# Substitutions in a minibinder against a Staphylococcus massiliensis DUF1798 protein

The target was a DUF1798 family protein from Staphylococcus massiliensis, possibly a single domain of it. The site spanned helices and adjoining loops, with aromatic side chains lying among acidic and basic ones.

Target sequence: MDRHVLKELQVILDEIFQRFTSSKEGHAYDFYKEVVPYTKEVDAKLDLLIEEKQNIVELPYMNPMKFDNFIEHFKELTVECHFDKSRKLFIEKHKAVTYDLNYIQQHLGDIDV

Starting binder, 82 residues: DEDEEEEEEELIDAIQSALLFSAVRIIRMKEEKSIEELAPILRIFIAIVQNLEEQEENERLRKRLENIKKQLEKILEQVKSQ

Modelled complex:
């Protein structure tokens, strides 16, 4: 597993939160020039993590549905962070995705689950 | 009541997200042609939100629907300027 990707994704989650904060403060992101390309860049990195799905779903307390939900929610955040949306719902999703990513990073280095 | 309002607000937020996810997916699937196809779809999304806004009796939630409509209108303008 390329652990560099996991660290890049952690930086991206911090950036997602910063973009959401800017959106709530009134910053308007251009949908075609900014939002869509951002989702494409992040999806490319998530695809690298998806290649490791078989290893990740073998971790304790992990399964295919939880992994798929984590990926889906991550992708949703890359869109949602650019708009004025519910702060409560966004923060809850962001925390859940962050928790899952940290869990994967901490335990995927373990050889067998 | 408060629980019903929160549930409706969460539904409105989910609708906003679904419309945005759909717009992103359409653009990414078809590259340059998606612009011409996206504009009619965005007009449909705007009409849907407008209808929800007109039916909404709760003033705070109606304002939220109005803001979502304005977001979609801005996206439409950005798409048409491409």

The binder laid its first helix along the site, with further contacts from its third. Each round applied substitutions to the working design, the best binder so far, and was judged against it. Every structure and binding effect here came from prediction, and none was measured.

## 1. E10K/D13P

The binder's Glu10 and Asp13 both rested against target Leu89, and Asp13 also formed a salt bridge with target Lys85 and hydrogen bonds to that loop. With E10K/D13P, the binder was predicted to bind far more loosely than the starting design.

Lys10 only grazed Leu89, while Pro13 kept that contact but none of the polar ones. Proline probably strained the helix as well, although the charge reversal may have contributed.

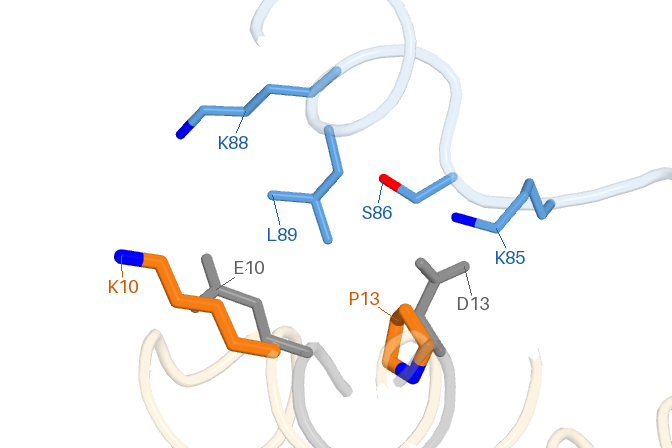
D13P and E10K beside target Lys85, Ser86, Lys88 and Leu89, with old side chains gray, new ones orange and target residues blue. The close-ups each come from a single predicted structure, whose polar contacts are dashed; the discussion ignores those that don't recur across predictions.

## 2. E10D/L20M

Binder Glu10 lay against target Leu89, and binder Leu20 against target Phe83. The variant carrying E10D/L20M underperformed the working design in predicted binding.

Both new side chains kept those partners, while binder Phe21 traded target Glu80 for Lys75. Flexible methionine may have fitted less snugly, or aspartate may have weakened the helix, but the contacts gave no clear explanation.

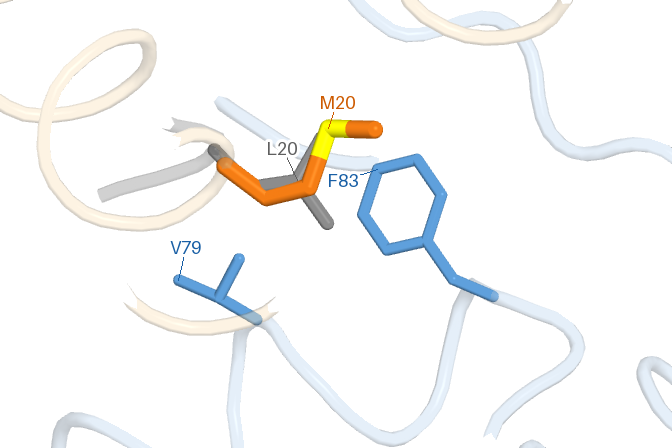
L20M beside target Val79 and Phe83.

## 3. Q16N/L20A

Binder Gln16 hydrogen-bonded to the backbone of target Asp84 and touched Lys85, one helical turn from the contact between binder Leu20 and target Phe83. In the model, Q16N/L20A appeared to compromise binding severely.

The binder could no longer be placed reliably. Shortening two neighboring side chains may have left that target loop with too little support.

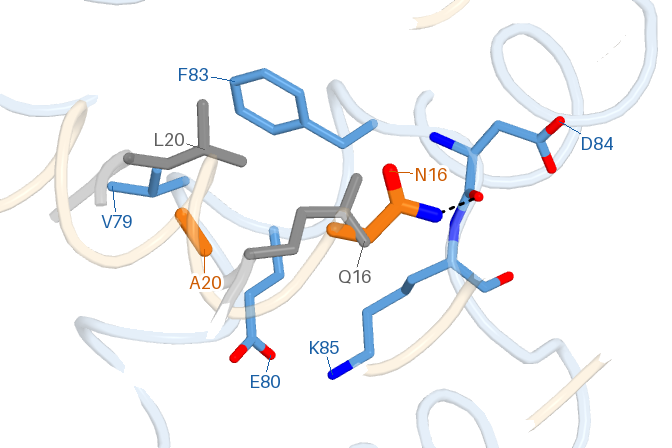
Q16N and L20A with target Val79, Glu80, Phe83, Asp84 and Lys85.

## 4. K74Q/V79L

In the binder's third helix, Lys74 just brushed target Ala28, and Val79 made no consistent contact. K74Q/V79L appeared beneficial to predicted binding, and this became the working design.

Gln74 remained marginal, but Leu79 now reached target Tyr32. The longer hydrophobic side chain plausibly covered more of that ring, though the two substitutions were not tested separately. Elsewhere, binder Asp13 lost its salt bridge to target Lys85, and binder Lys30 and Arg64 came near target lysines, so the predicted gain came despite some unfavorable electrostatics.

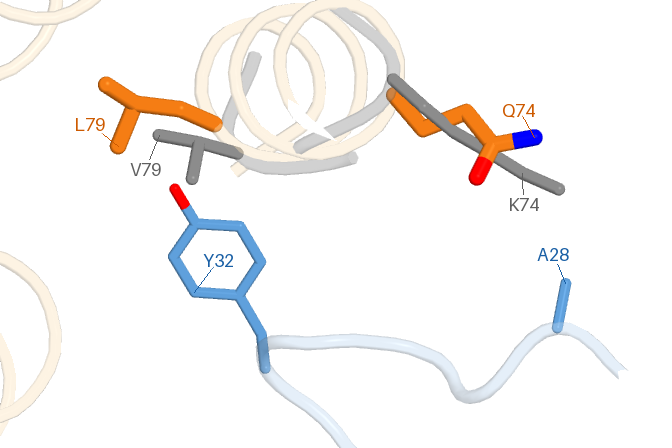
K74Q and V79L with target Ala28 and Tyr32.

## 5. L20F/L79F

These two binder leucines each met a target aromatic, Leu20 at Phe83 and Leu79 at Tyr32. Compared with the working design, L20F/L79F was predicted to reduce affinity sharply.

Phe20 still met Phe83, but Phe79 found no lasting partner, and binder Gln16 lost its hydrogen bond to target Asp84. Rigid rings probably fitted these spaces less well than leucine.

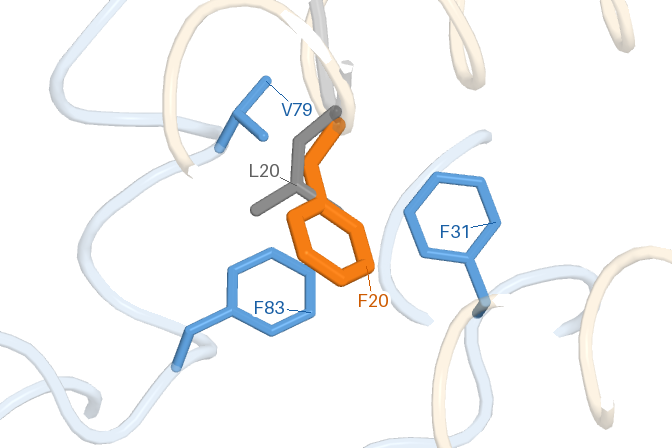
L20F among target Phe31, Val79 and Phe83.

## 6. L20A/N58V

Binder Leu20 contacted target Phe83, whereas Asn58 sat in a binder loop with no regular target partner. When L20A/N58V was tried, modelled binding dropped.

Ala20 still touched Phe83, and Val58 stayed out of the interface. The binder's Gln74 and Gln78 gained hydrogen bonds, while its Gln16 lost the one to target Asp84. A methyl group presumably buried less of Phe83, though valine could also have disturbed the loop.

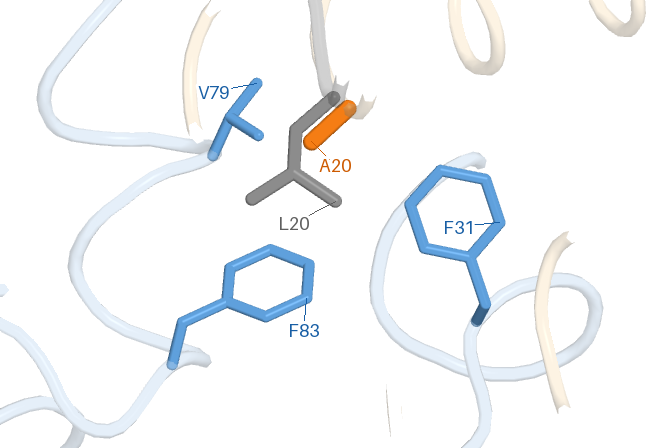
L20A among target Phe31, Val79 and Phe83.

## 7. E10R/F21S

Binder Glu10 touched target Leu89, and binder Phe21 lay across target Glu76, Val79 and Glu80. E10R/F21S gave a looser predicted binder than the working design.

Arg10 kept Leu89 and formed a salt bridge with target Glu92, but it also put positive charge near target Lys88. Ser21 scarcely reached the target's Val79. Losing the broad aromatic surface probably mattered, as may the lost hydrogen bonds from binder Asp13.

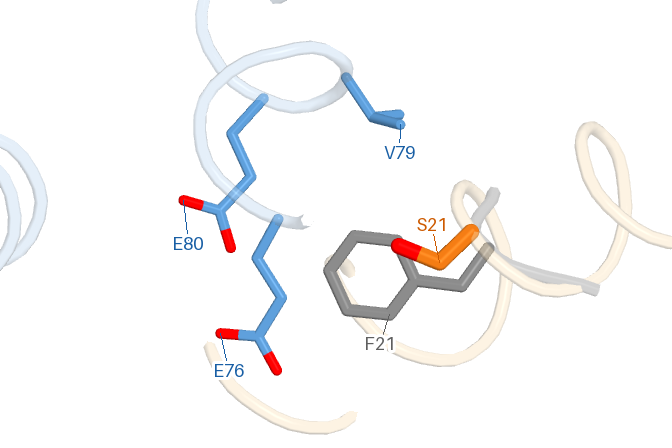
F21S opposite target Glu76, Val79 and Glu80.

## 8. Q16N/L19A

Binder Gln16 hydrogen-bonded to the backbone of target Asp84, while binder Leu19 had no persistent target contact. Carrying Q16N/L19A, the binder outperformed the working design in predicted binding and replaced it.

Asn16 kept the hydrogen bond, and Ala19 stayed clear of the target. Binder Asp13 regained its salt bridge with target Lys85, and binder Ile68 met target Asp84, although a few other contacts lapsed. The smaller side chains may have let the helices settle better around this loop. Since Q16N was acceptable here, the round 3 result more likely reflected L20A or the combination.

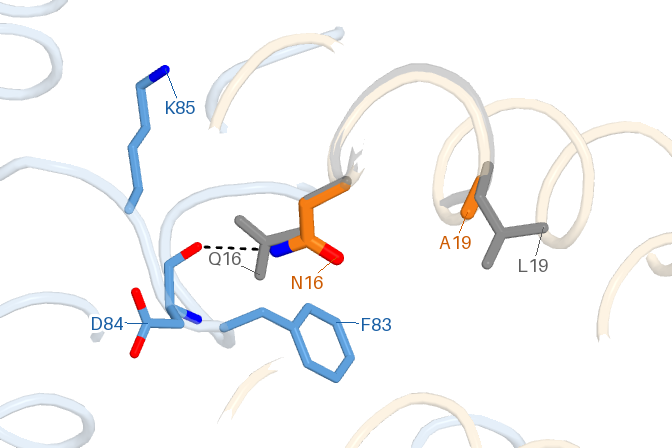
Q16N and L19A near target Phe83, Asp84 and Lys85.

## 9. L20A/V24G

Binder Leu20 met target Phe83, and one turn along, binder Val24 nestled among target Phe31, Thr39 and Val79. L20A/V24G appeared to weaken binding in the prediction.

Ala20 touched target Glu80 and Phe83, but Gly24 kept only a faint contact with target Val79. The binder shifted and lost its salt bridges to target Lys85 and Lys88. Removing this much hydrophobic bulk probably unseated the helix, and glycine would also make it more flexible.

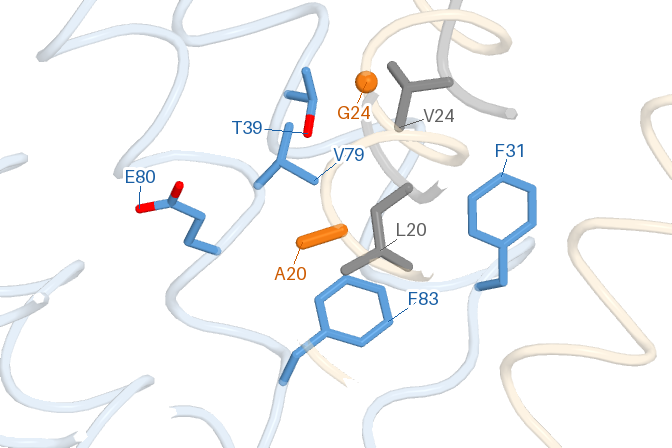
L20A and V24G with target Phe31, Thr39, Val79, Glu80 and Phe83.

## 10. E9S/I27F

Binder Glu9 skimmed target Ser86 and Leu89, while binder Ile27 sat against target Tyr32 and Val36. E9S/I27F appeared highly detrimental to predicted binding.

Ser9 lost touch with the target. Phe27 added target Phe31 to its partners, yet the salt bridges of binder Glu6 and Asp13 disappeared farther along the helix. The larger ring may have levered that end out of position, although the loss of an acid near the target's lysines could also have counted.

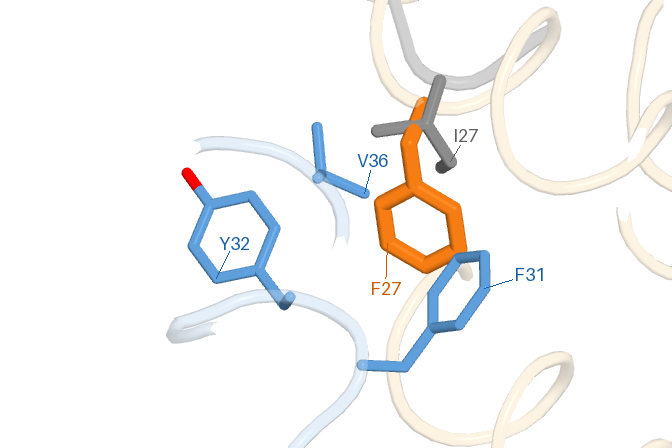
I27F with target Phe31, Tyr32 and Val36.

## 11. R28W/Q82Y

Binder Arg28 ran past target Val36 and Lys40 to form a salt bridge with Asp43, and the binder's terminal Gln82 touched target Tyr32. R28W/Q82Y was predicted to lower affinity greatly.

Tyr82 retained its partner. Trp28 contacted Lys40 and Asp43 and hydrogen-bonded to target Thr39, but it had no charge to offer the aspartate. The missing salt bridge seemed the likeliest cost.

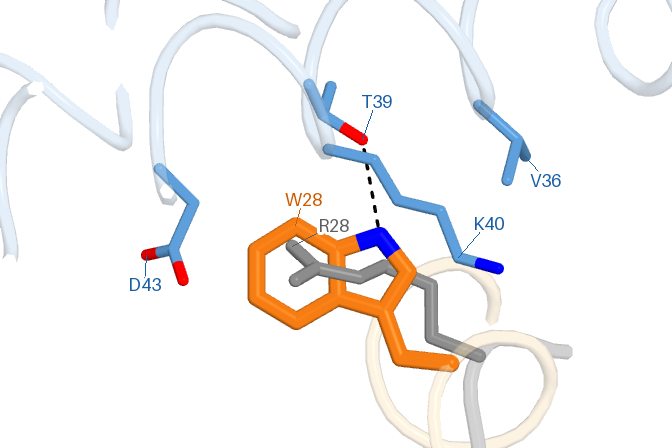
R28W with target Val36, Thr39, Lys40 and Asp43.

## 12. S17A/I44G

Binder Ser17 hydrogen-bonded to target Glu80, whereas Ile44, in the binder's second helix, did not engage the target. With S17A/I44G, modelled binding held about steady, and the working design was kept.

Ala17 made only a glancing contact with Glu80, Gly44 made none, and binder Val24 lost target Thr39. The serine's hydrogen bond was apparently worth little, perhaps because water could replace it or because alanine's helical preference compensated.

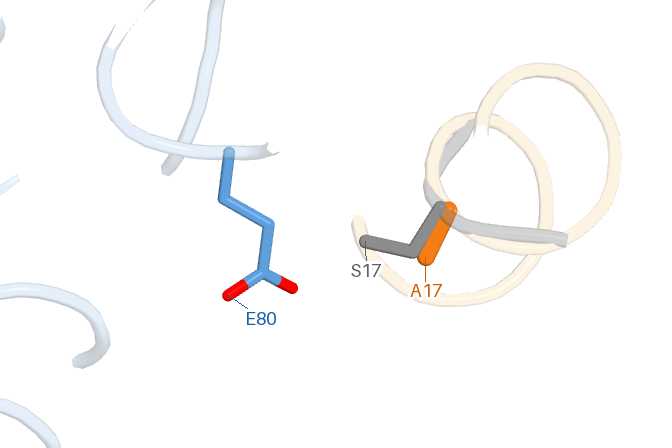
S17A beside target Glu80.

## 13. L20A/Q71A

The binder's Leu20 and Gln71 both contacted target Phe83, and Gln71 also hydrogen-bonded to the backbone of target Asp84. The L20A/Q71A binder was predicted to be far looser than the working design.

Ala20 touched target Glu80 and Phe83, while Ala71 hardly reached the ring. The binder moved, and its Asp13 left target Lys85 for Lys24, coming close to the like-charged Asp84. Trimming both side chains around Phe83 probably removed what held the binder in register.

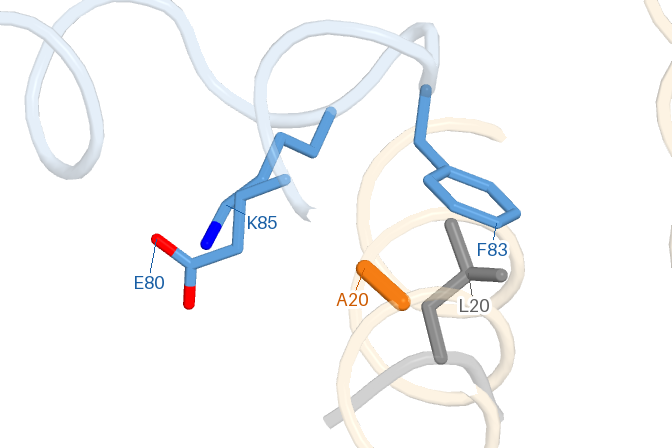
L20A with target Glu80, Phe83 and Lys85, the old binder superimposed on the new pose.

## 14. D13V/K30M

Binder Asp13 contacted target Lys85, Ser86 and Leu89, with a salt bridge to the first and a hydrogen bond to the backbone of the second. Binder Lys30 sat near the like charge of target Lys40. The D13V/K30M variant fell far short of the working design in predicted binding.

No dependable binding mode emerged. Any relief of repulsion at position 30 was probably outweighed by losing the carboxylate at 13, which proline had also removed in round 1.

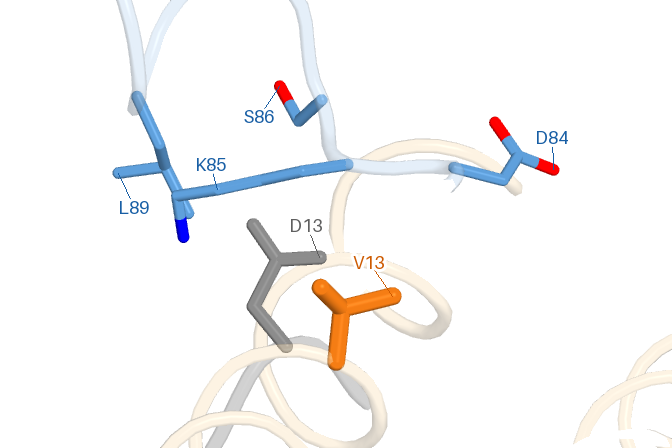
D13V with target Asp84, Lys85, Ser86 and Leu89.

## 15. N67L/Q71A

Binder Asn67 hydrogen-bonded to target Asp84, and binder Gln71 bonded to the same residue's backbone while touching target Phe83. According to the model, N67L/Q71A badly compromised binding.

The binder's position became uncertain. Neither new side chain could form hydrogen bonds, so the third helix presumably lost its hold on Asp84.

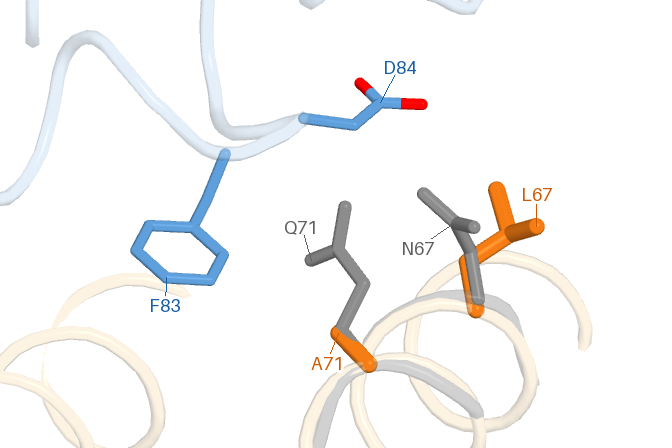
Q71A and N67L with target Phe83 and Asp84.

## 16. I15L/L20A

Binder Ile15 made no sustained target contact, while binder Leu20 lay against target Phe83. I15L/L20A appeared strongly detrimental in the binding prediction.

Leu15 stayed out of the interface, and Ala20 touched target Glu80 and Phe83 in a displaced pose. As in round 13, binder Asp13 paired with target Lys24, and the binder's contacts with target Lys88 and Leu89 were disrupted. The recurring shift pointed to L20A, though I15L could have altered the binder's internal packing.

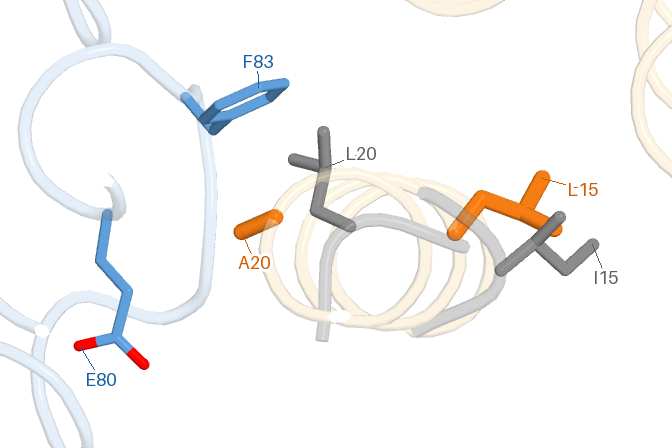
L20A and I15L with target Glu80 and Phe83, the old binder overlaid on the new pose.

## 17. I68L/Q71D

Binder Ile68 leaned on target Asp84, while binder Gln71 touched target Phe83 and hydrogen-bonded to the Asp84 backbone. I68L/Q71D was expected to cut affinity substantially relative to the working design.

Leu68 lost its contact. Asp71 still touched Phe83, but both it and binder Asn16 now lacked hydrogen bonds to the Asp84 backbone, although binder Arg64 gained one. Like alanine, aspartate lacks glutamine's reach and donor group, and its charge probably suited an acidic neighbor poorly.

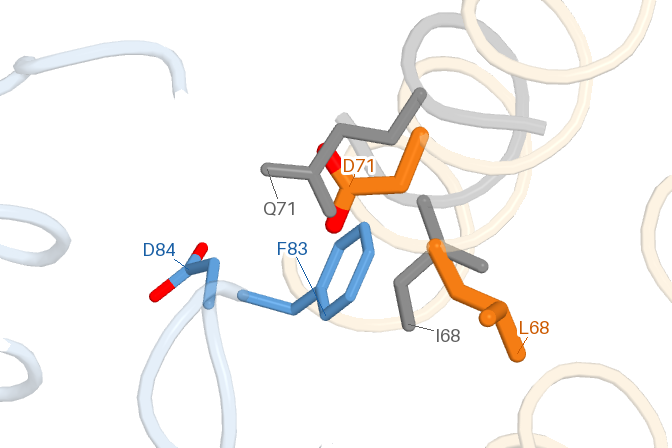
Q71D and I68L with target Phe83 and Asp84.

## 18. L20Q/R28N

Binder Leu20 covered target Phe83, and binder Arg28 contacted target Val36 and Lys40 while pairing with Asp43. On trying L20Q/R28N, computed binding fell steeply.

Gln20 stayed against Phe83, placing a polar amide beside a hydrophobic ring. Asn28 hydrogen-bonded to target Thr39 and touched Lys40, but no longer reached Asp43. As with tryptophan, a bond to Thr39 seemed a poor exchange for the salt bridge, though either substitution could have been costly.

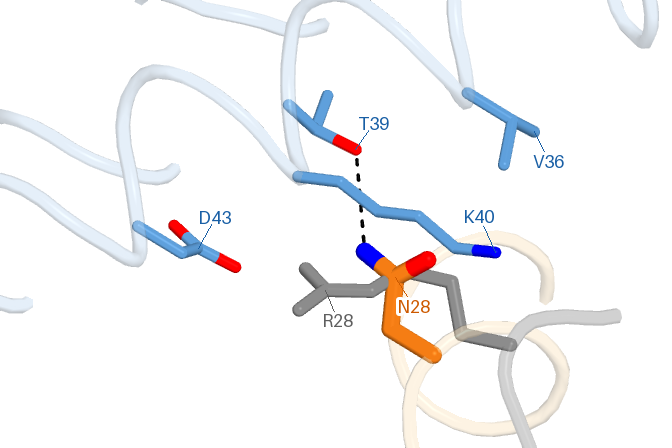
R28N with target Val36, Thr39, Lys40 and Asp43.

## 19. L20F/R28T

The binder again began with Leu20 against target Phe83 and Arg28 stretching past target Val36 and Lys40 to Asp43. L20F/R28T yielded a much looser predicted binder than the working design.

Phe20 kept Phe83, Thr28 retained only Lys40, and binder Asp13 lost its salt bridge to target Lys85. Threonine was probably too short and lacked the needed charge, while phenylalanine may again have been too bulky.

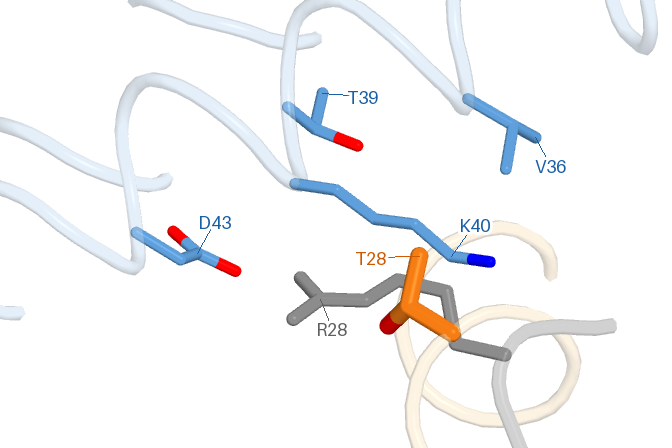
R28T with target Val36, Thr39, Lys40 and Asp43.

## The final design and what the target wanted

The best design overall was that of round 8, carrying Q16N/L19A/K74Q/V79L. It had a confidently modelled interface and was predicted to bind far better than the starting binder.

Final sequence: DEDEEEEEEELIDAINSAALFSAVRIIRMKEEKSIEELAPILRIFIAIVQNLEEQEENERLRKRLENIKKQLEQILEQLKSQ

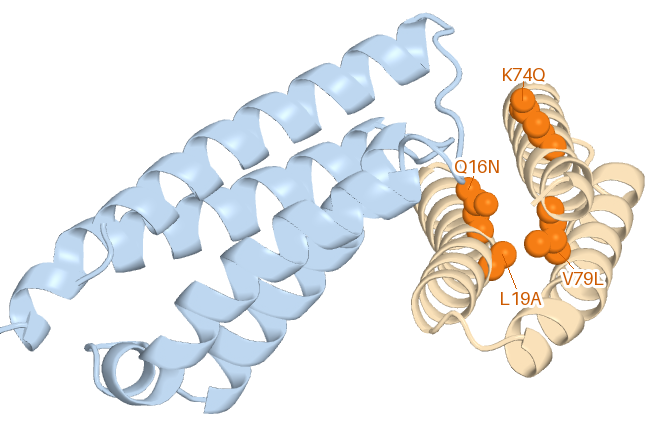
The whole final complex, with the target pale blue, the binder pale orange and side chains that differ from the start shown as orange spheres.

Because substitutions came in pairs, preferences at single positions remained inferences. The predictions favored a hydrophobic center on the binder's first helix, with Leu20 against target Phe83, Phe21 across target Glu76, Val79 and Glu80, and Val24 and Ile27 toward the target's Phe31 and Tyr32 region. Every variant that replaced Leu20 fared worse, whether the new residue was smaller, aromatic, flexible or polar. On the third helix, binder Ile75 met all three of those target aromatics, and the model favored leucine at binder position 79 against Tyr32.

Around that center, the predictions favored an acid at binder position 13 for target Lys85 and Ser86, and a long, positive side chain at 28 for target Asp43. They also favored amides at binder positions 16, 67 and 71 to hydrogen-bond with target Asp84. The hydroxyl of binder Ser17 appeared dispensable. The changes the predictions discouraged were hollowing out the hydrophobic center, adding aromatic bulk where an aliphatic side chain already fitted, and removing the charges and hydrogen-bond donors that seemed to hold the helices in register.